The target is a putative glutamate 5-kinase from an unclassified Paenibacillus, possibly just one domain of it.

Target sequence: MKKQWVSFHSQPQGSITVDEGAETALLTGGKSLLPAGIRGSEGDYHPGDVVEVRNLHQETIGRGVVNYAAWQVQAAAGLSSDEVRQRLDVSRIEVIHRDEWVPM

Starting nanobody, numbered sequentially along the chain: QVQLQESGGGLVQAGGSLRLSCAASGRTDSIYAIGWFRKAPGKEREFVAAIELSSGSEYYADSVKGRFAFSRDNAKNTVYLQMNSLKPEDTAVYYCVAYLKIDYKSRGYRGLDYWGQGTQVTVSS

Predicted complex (target, then binder):
Amino acid sequence: MKKQWVSFHSQPQGSITVDEGAETALLTGGKSLLPAGIRGSEGDYHPGDVVEVRNLHQETIGRGVVNYAAWQVQAAAGLSSDEVRQRLDVSRIEVIHRDEWVPM
Amino acid sequence: QVQLQESGGGLVQAGGSLRLSCAASGRTDSIYAIGWFRKAPGKEREFVAAIELSSGSEYYADSVKGRFAFSRDNAKNTVYLQMNSLKPEDTAVYYCVAYLKIDYKSRGYRGLDYWGQGTQVTVSS
């Protein structure tokens, strides 16, 4: 299963910091990570890489497969879906899809 | 705090070439990617190409792959887009865009991008 594979077999290529709303959505809401909830990015990663997700206190809350390159995450941070579509060329609006996310 | 000046547009026959320039000024040390979008009458603005400055990774829309290519002059803070084998459907206003690092600690909670004023490219049959 992709969730177990992400957790046990992949080394993260970087990290993404999320706000409290995104943290709640990911941990309790079963939702995908959207650009609007992003507050930071570290590392040089590409679509398909595994990244750590951290809260505003820098505590790791899980790992996921990212659909954006690191520079695209920075460019998209805090933007609505419509703003991202107008300013970037991304194949998916979800930065990390809920099915490719594993809480820790 | 970043200003972009596009140049190099103009009128050219189909099959011809143009080189667009995007010159950045101001606080350019935080720019990490430069992109190009274009807007044709009656169409939505569309992505053309982008380059990530630290890695040199280049991204192109399928419609321009193999015909358009980036080059850079770091001494002048200028990125060039060489456009070859131009077609009438390439006719548009071309905008460069600079993507800037955000400082998450200092309330930089949104991606920052600066756009130029645009340069007209017209490709006649």

All structures and outcomes here are computed predictions, and none has been checked by experiment.

## Design 1

The nanobody with Y59F+Y99W is predicted to bind worse than the start. In CDR3, Y99 lies against target W71, A75 and L88 and hydrogen-bonds to the backbone of R87. Tryptophan keeps only the W71 and A75 contacts. In CDR2, F59 retains the tyrosine's contact with target W71 and adds H46 and A69. The lost hydrogen bond may outweigh such gains, though the two mutations are not separated.

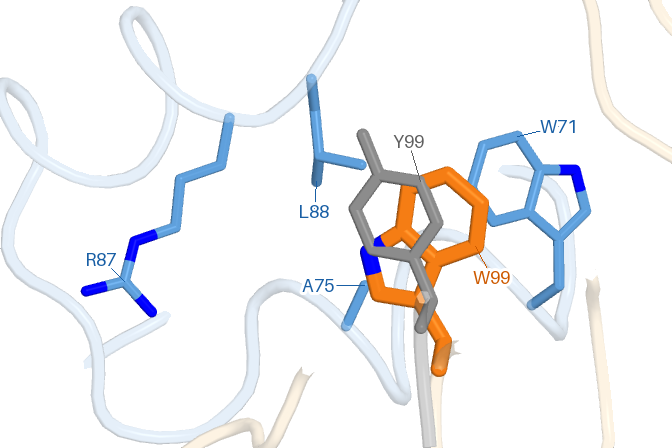
Y99W beside target W71, A75, R87 and L88, with the old side chain gray, the new one orange and target residues blue. The close-ups each come from a single predicted structure, whose polar contacts are dashed; the text follows the consensus of the predictions, so the two can differ.

## Design 2

With E52K+Y104L, predicted affinity falls sharply. Binder E52 rests on target W71 near the acidic D44, so lysine might seem a good match, while Y104 in CDR3 covers target R39 and G40. The mutant has no reliable placement on the target, and any benefit of the charge reversal cannot be seen.

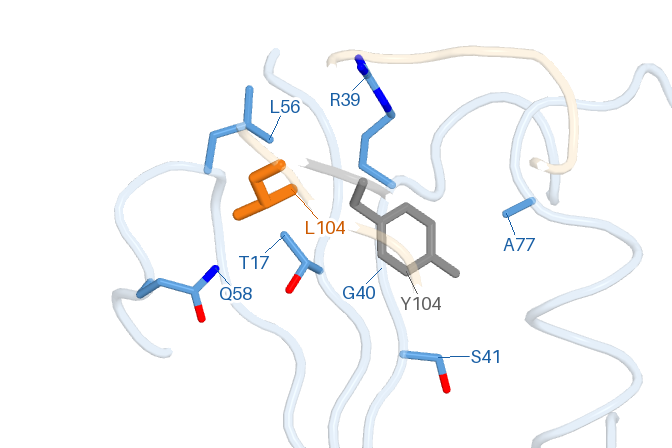
Y104L with target T17, R39, G40, S41, L56, Q58 and A77.

## Design 3

Y104T+G111P is expected to hurt binding. Threonine offers target R39 and G40 much less surface than the tyrosine ring. Binder G111 makes a backbone hydrogen bond with target A77, and proline both lacks an amide hydrogen and restricts the loop. Either could matter, but the modelled complex is too uncertain to tell.

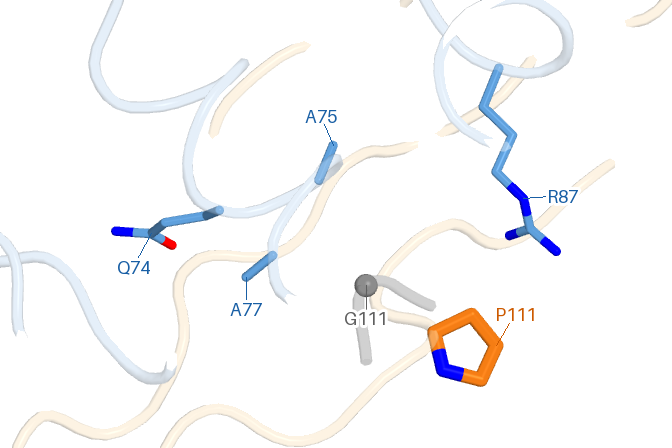
G111P near target Q74, A75, A77 and R87.

## Design 4

The modelled interface deteriorates with Y109Q+R110H. In the starting CDR3, Y109 leans on target R39, and R110 forms a salt bridge with target E83 and a hydrogen bond to the G78 backbone. Histidine is shorter and mostly neutral, so it probably cannot replace that bridge. The new contacts are not dependably predicted.

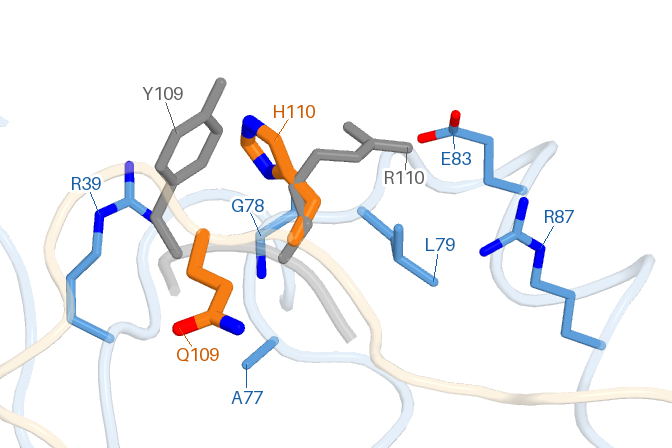
R110H and Y109Q among target R39, A77, G78, L79, E83 and R87.

## Design 5

E52D+Y59R is predicted to bind better. Binder position 59 trades its contact with target W71 for a salt bridge to D89 and a hydrogen bond to that residue's backbone. Binder D52, like the glutamate before it, touches target W71 and sits near the like-charged D44. The new charge pair is the likelier source of the gain, although neither mutation is tried alone. Both carry forward in the best design so far.

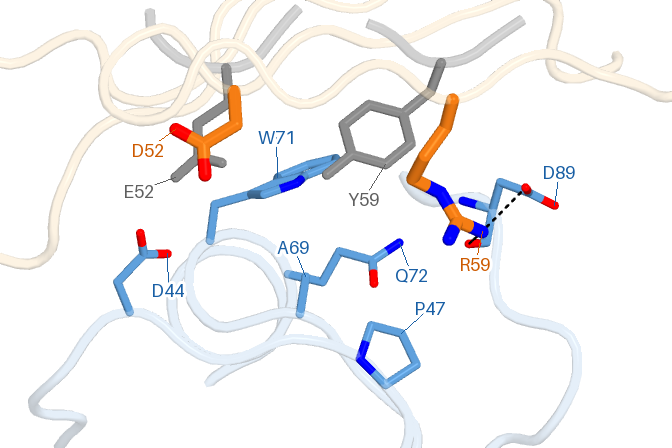
Y59R and E52D with target D44, P47, A69, W71, Q72 and D89.

## Design 6

Adding I102T+R110N is predicted to diminish binding greatly. In the best design so far, I102 of CDR3 touches target Q74 and hydrogen-bonds to it through its own backbone, while R110 reaches target G78, L79 and E83. The pair removes hydrophobic surface and the charge that pairs with E83. Either loss could explain why no clear binding position emerges.

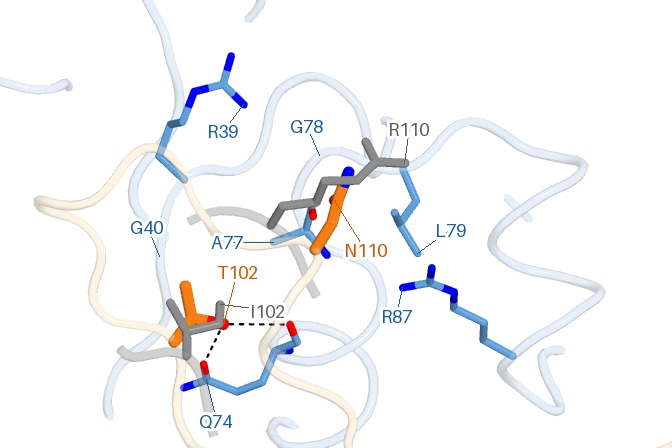
R110N and I102T near target R39, G40, Q74, A77, G78, L79 and R87.

## Design 7

Predicted affinity drops steeply with Y32F+Y109N. Y32 in CDR1 lies against target W71 and Q74, and phenylalanine removes only its hydroxyl. Asparagine at 109 is the bigger chemical change, taking away the ring next to target R39. The mutant's placement is uncertain, so the blame cannot be divided.

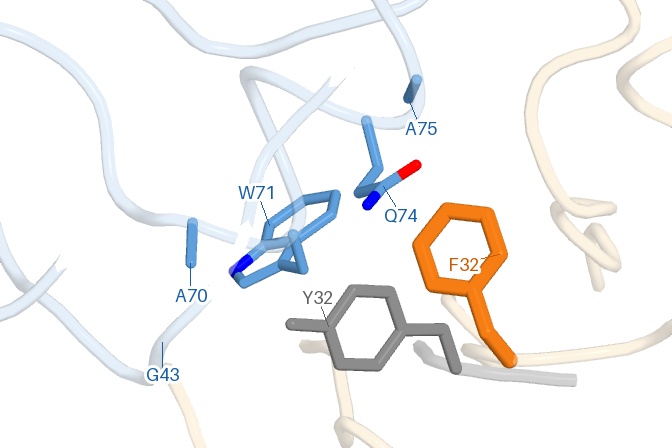
Y32F with target G43, A70, W71, Q74 and A75.

## Design 8

Y109G+G111F is expected to hurt binding badly. It strips away the binder side chain that meets target R39 and adds a bulky ring where the CDR3 backbone approaches target A77. Crowding or a changed loop shape is plausible, but there is no trustworthy complex to confirm either.

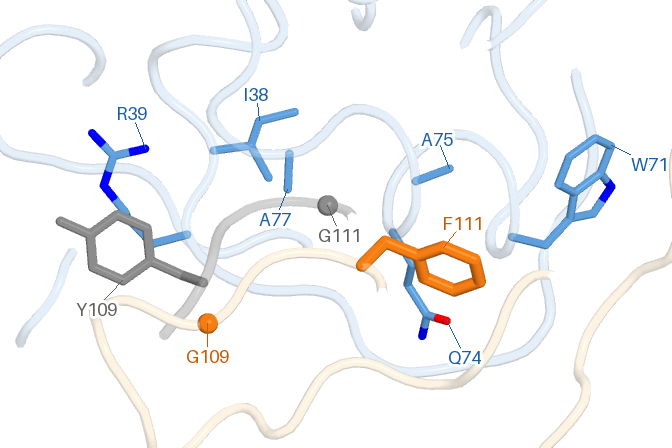
G111F and Y109G among target I38, R39, W71, Q74, A75 and A77.

## Design 9

With S57F+I102N, the nanobody is predicted to bind worse. Position 57 in CDR2 makes no consistent contact as either serine or phenylalanine. Binder N102 keeps the backbone hydrogen bond to target Q74 but loses the isoleucine's close fit against it. That suggests a hydrophobic side chain is useful here, though an exposed F57 could also contribute.

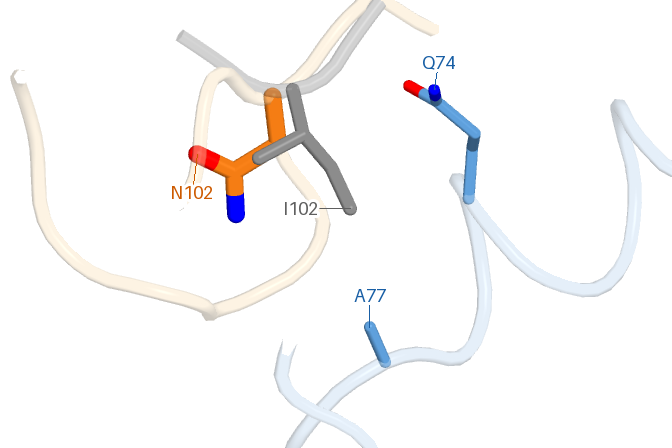
I102N beside target Q74 and A77.

## Design 10

The modelled interface deteriorates severely with Y104N+G111S. Binder Y104 by now hydrogen-bonds to the backbone of target S41 as well as covering R39 and G40. Asparagine can form hydrogen bonds but lacks the broad ring, and even serine may disturb the binder backbone beside target A77. These remain guesses, as the mutant finds no well-defined position.

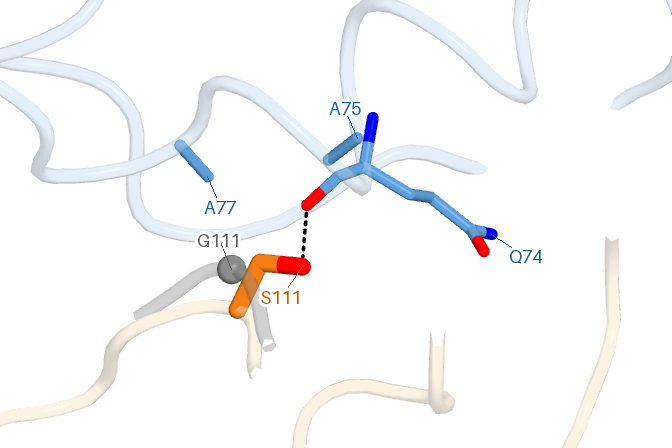
G111S near target Q74, A75 and A77.

## Design 11

D113E alone is predicted to bind far worse. D113, near the end of CDR3, forms a salt bridge with target R87. Glutamate keeps the charge and adds just one methylene, yet the complex can no longer be placed reliably. The site seems to depend on the acid's exact reach, either for the bridge or for the shape of the loop.

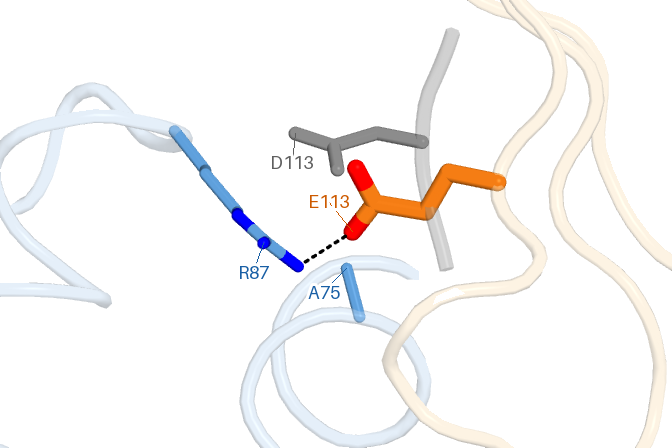
D113E with target A75 and R87.

## Design 12

Y99V brings a large fall in predicted affinity. Valine is probably too short to span target W71, A75 and L88, and it has no hydroxyl to offer the R87 backbone. No convincing complex results. Together with the tryptophan in design 1, this suggests that tyrosine suits the site in both size and hydrogen bonding.

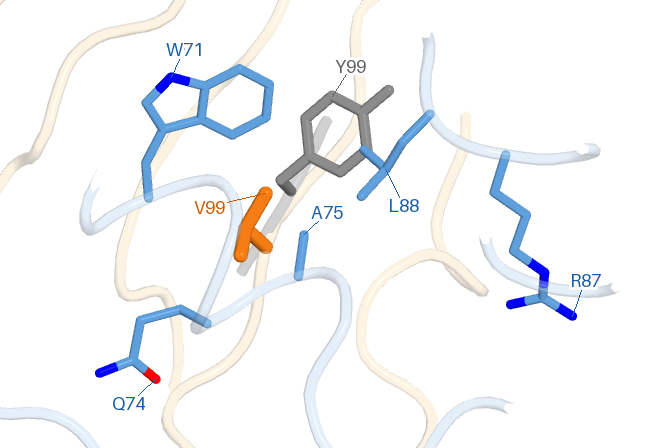
Y99V among target W71, Q74, A75, R87 and L88.

## Design 13

On its own, Y109G is expected to hurt binding. The tyrosine's contact with target R39 gives way to glancing approaches to I38, R39, A77 and G78, so the ring appears to provide useful surface. The predicted loss is smaller than in design 8, implying that G111F did additional harm there.

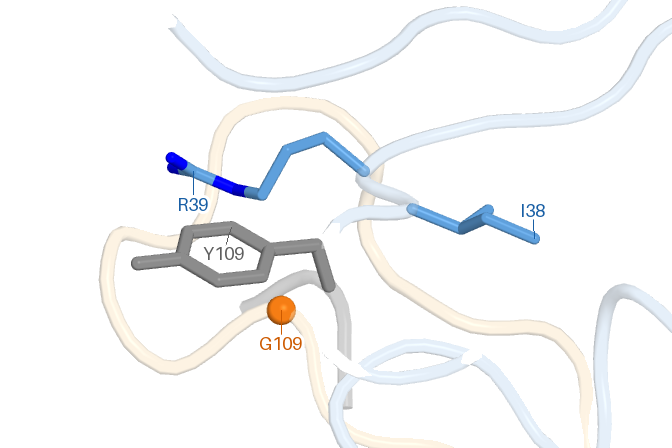
Y109G beside target I38 and R39.

## Design 14

Y32G+L112E is predicted to boost binding. Binder G32 gives up the tyrosine's contact with target Q74 and only grazes W71. In CDR3, E112 just brushes target Q74, where leucine had no lasting contact.

The gains appear elsewhere. Binder D52 now hydrogen-bonds to target W71 instead of pressing against it, and is no longer close to D44. Binder D103 meets target E42 and hydrogen-bonds to the G43 backbone, while binder A50 loses contact with W71. Removing the ring may let the loops settle differently, but neither mutation can be credited alone. Both join the best design so far.

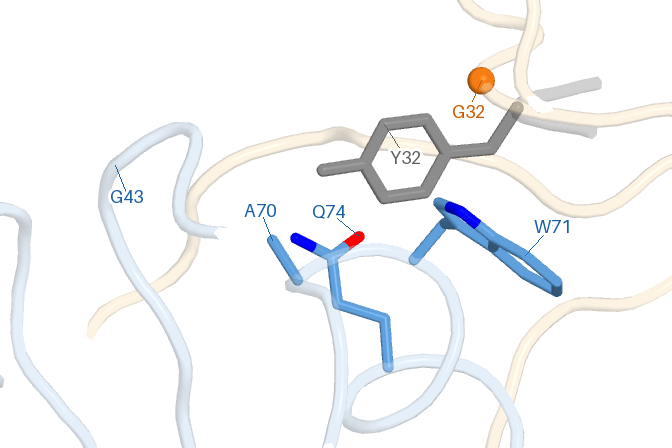
Y32G with target G43, A70, W71 and Q74.

## Design 15

The modelled interface improves with K101R. The CDR3 lysine only skims target D44 and Q74, whereas arginine lies against D44, A70 and W71 and hydrogen-bonds to the G43 backbone. With the charge unchanged, the gain probably comes from the broad, flat guanidinium group and its extra hydrogen-bond donors. R101 is kept.

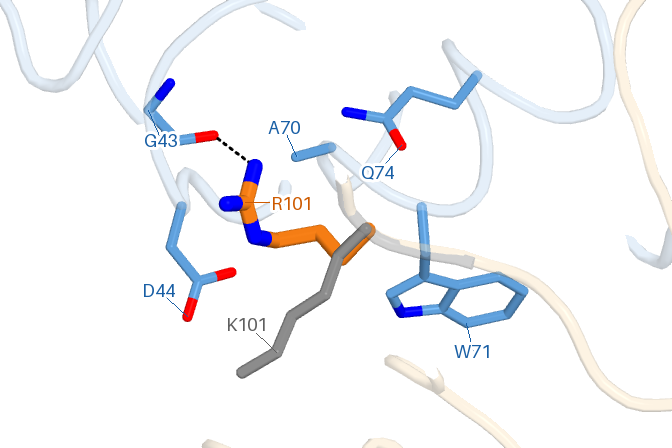
K101R among target G43, D44, A70, W71 and Q74.

## Design 16

Y104L, this time alone, is predicted to diminish binding sharply. In the best design so far, Y104 contacts target R39, G40 and Q74 and makes a backbone-to-backbone hydrogen bond with S41. Leucine manages only faint contact with target T17, R39 and G40. Hydrogen bonds from binder D52, S54 and R101 to target H46, D44 and G43, respectively, also disappear. The ring seems to anchor more than its own site, consistent with designs 2, 3 and 10.

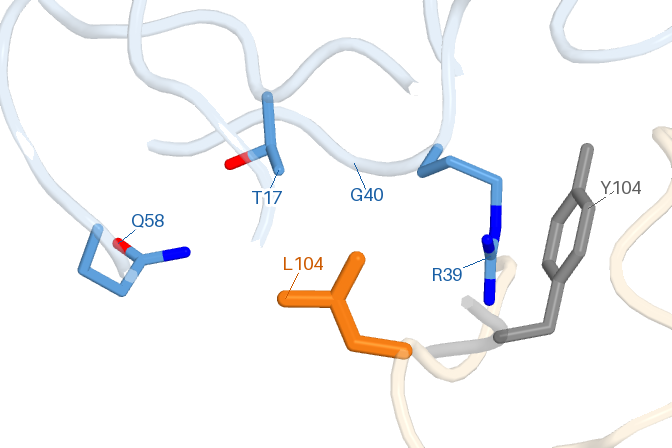
Y104L with target T17, R39, G40 and Q58, with the old binder laid onto the new pose.

## Design 17

With D103T, predicted affinity falls a long way. Binder D103 sits against the like-charged target E42, which looks unfavorable, but it also hydrogen-bonds to the G43 backbone. Threonine makes no stable contact and the nanobody shifts. Binder D52 loses its hydrogen bonds to target H46 and W71, and binder S54 its bond to D44. The aspartate's role in positioning the loop apparently outweighs any repulsion.

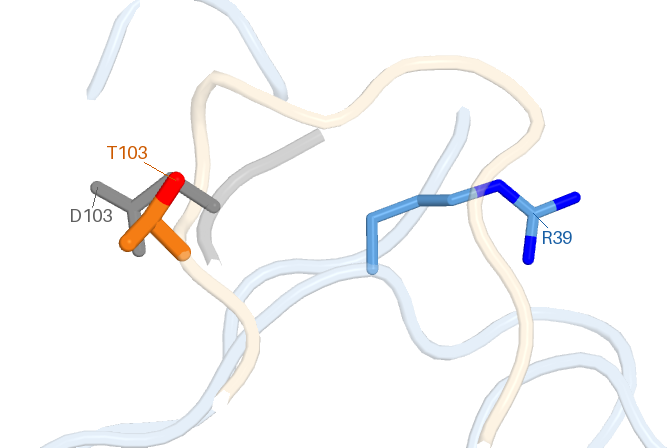
D103T and target R39, with the old binder laid onto the new pose.

## The final design

The best overall is design 15, which carries Y32G+E52D+Y59R+K101R+L112E. It is predicted to bind far better than the start, and its interface is modelled with confidence.

Final sequence: QVQLQESGGGLVQAGGSLRLSCAASGRTDSIGAIGWFRKAPGKEREFVAAIDLSSGSERYADSVKGRFAFSRDNAKNTVYLQMNSLKPEDTAVYYCVAYLRIDYKSRGYRGEDYWGQGTQVTVSS

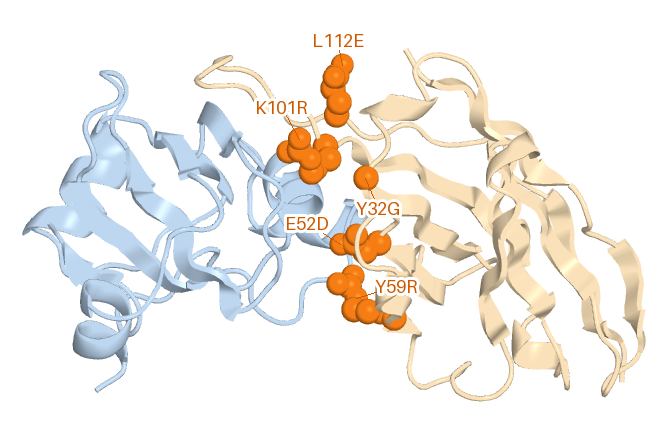
The final complex, with the target pale blue, the binder pale orange and side chains that differ from the start as orange spheres.

## What the target wants

Around the target's helical W71 and nearby L88, the predictions favor tyrosine at binder 99, which also bonds to the R87 backbone. Binder A33 touches W71, and framework F37, R45 and F47 hold the target stretch from Q86 to D89. Charge pairs complete this side, with binder D113 meeting R87 and binder R59 meeting D89.

Along target R39 to H46, the predictions favor tyrosine at binder 104, aspartate at 103 and arginine over lysine at 101. Short polar side chains at binder 52 and 54 supply further hydrogen bonds. Binder K105 pairs with target E42, and the backbone of binder R107 bonds to target R39.

Binder Y109 and G111 are best retained, as are I102 and R110 on weaker evidence from paired mutations. Position 32 can do without its ring, at least alongside L112E. The changes to avoid are shrinking the tyrosines at 99, 104 and 109, lengthening D113, and swapping D103 for threonine merely because it lies near a like charge.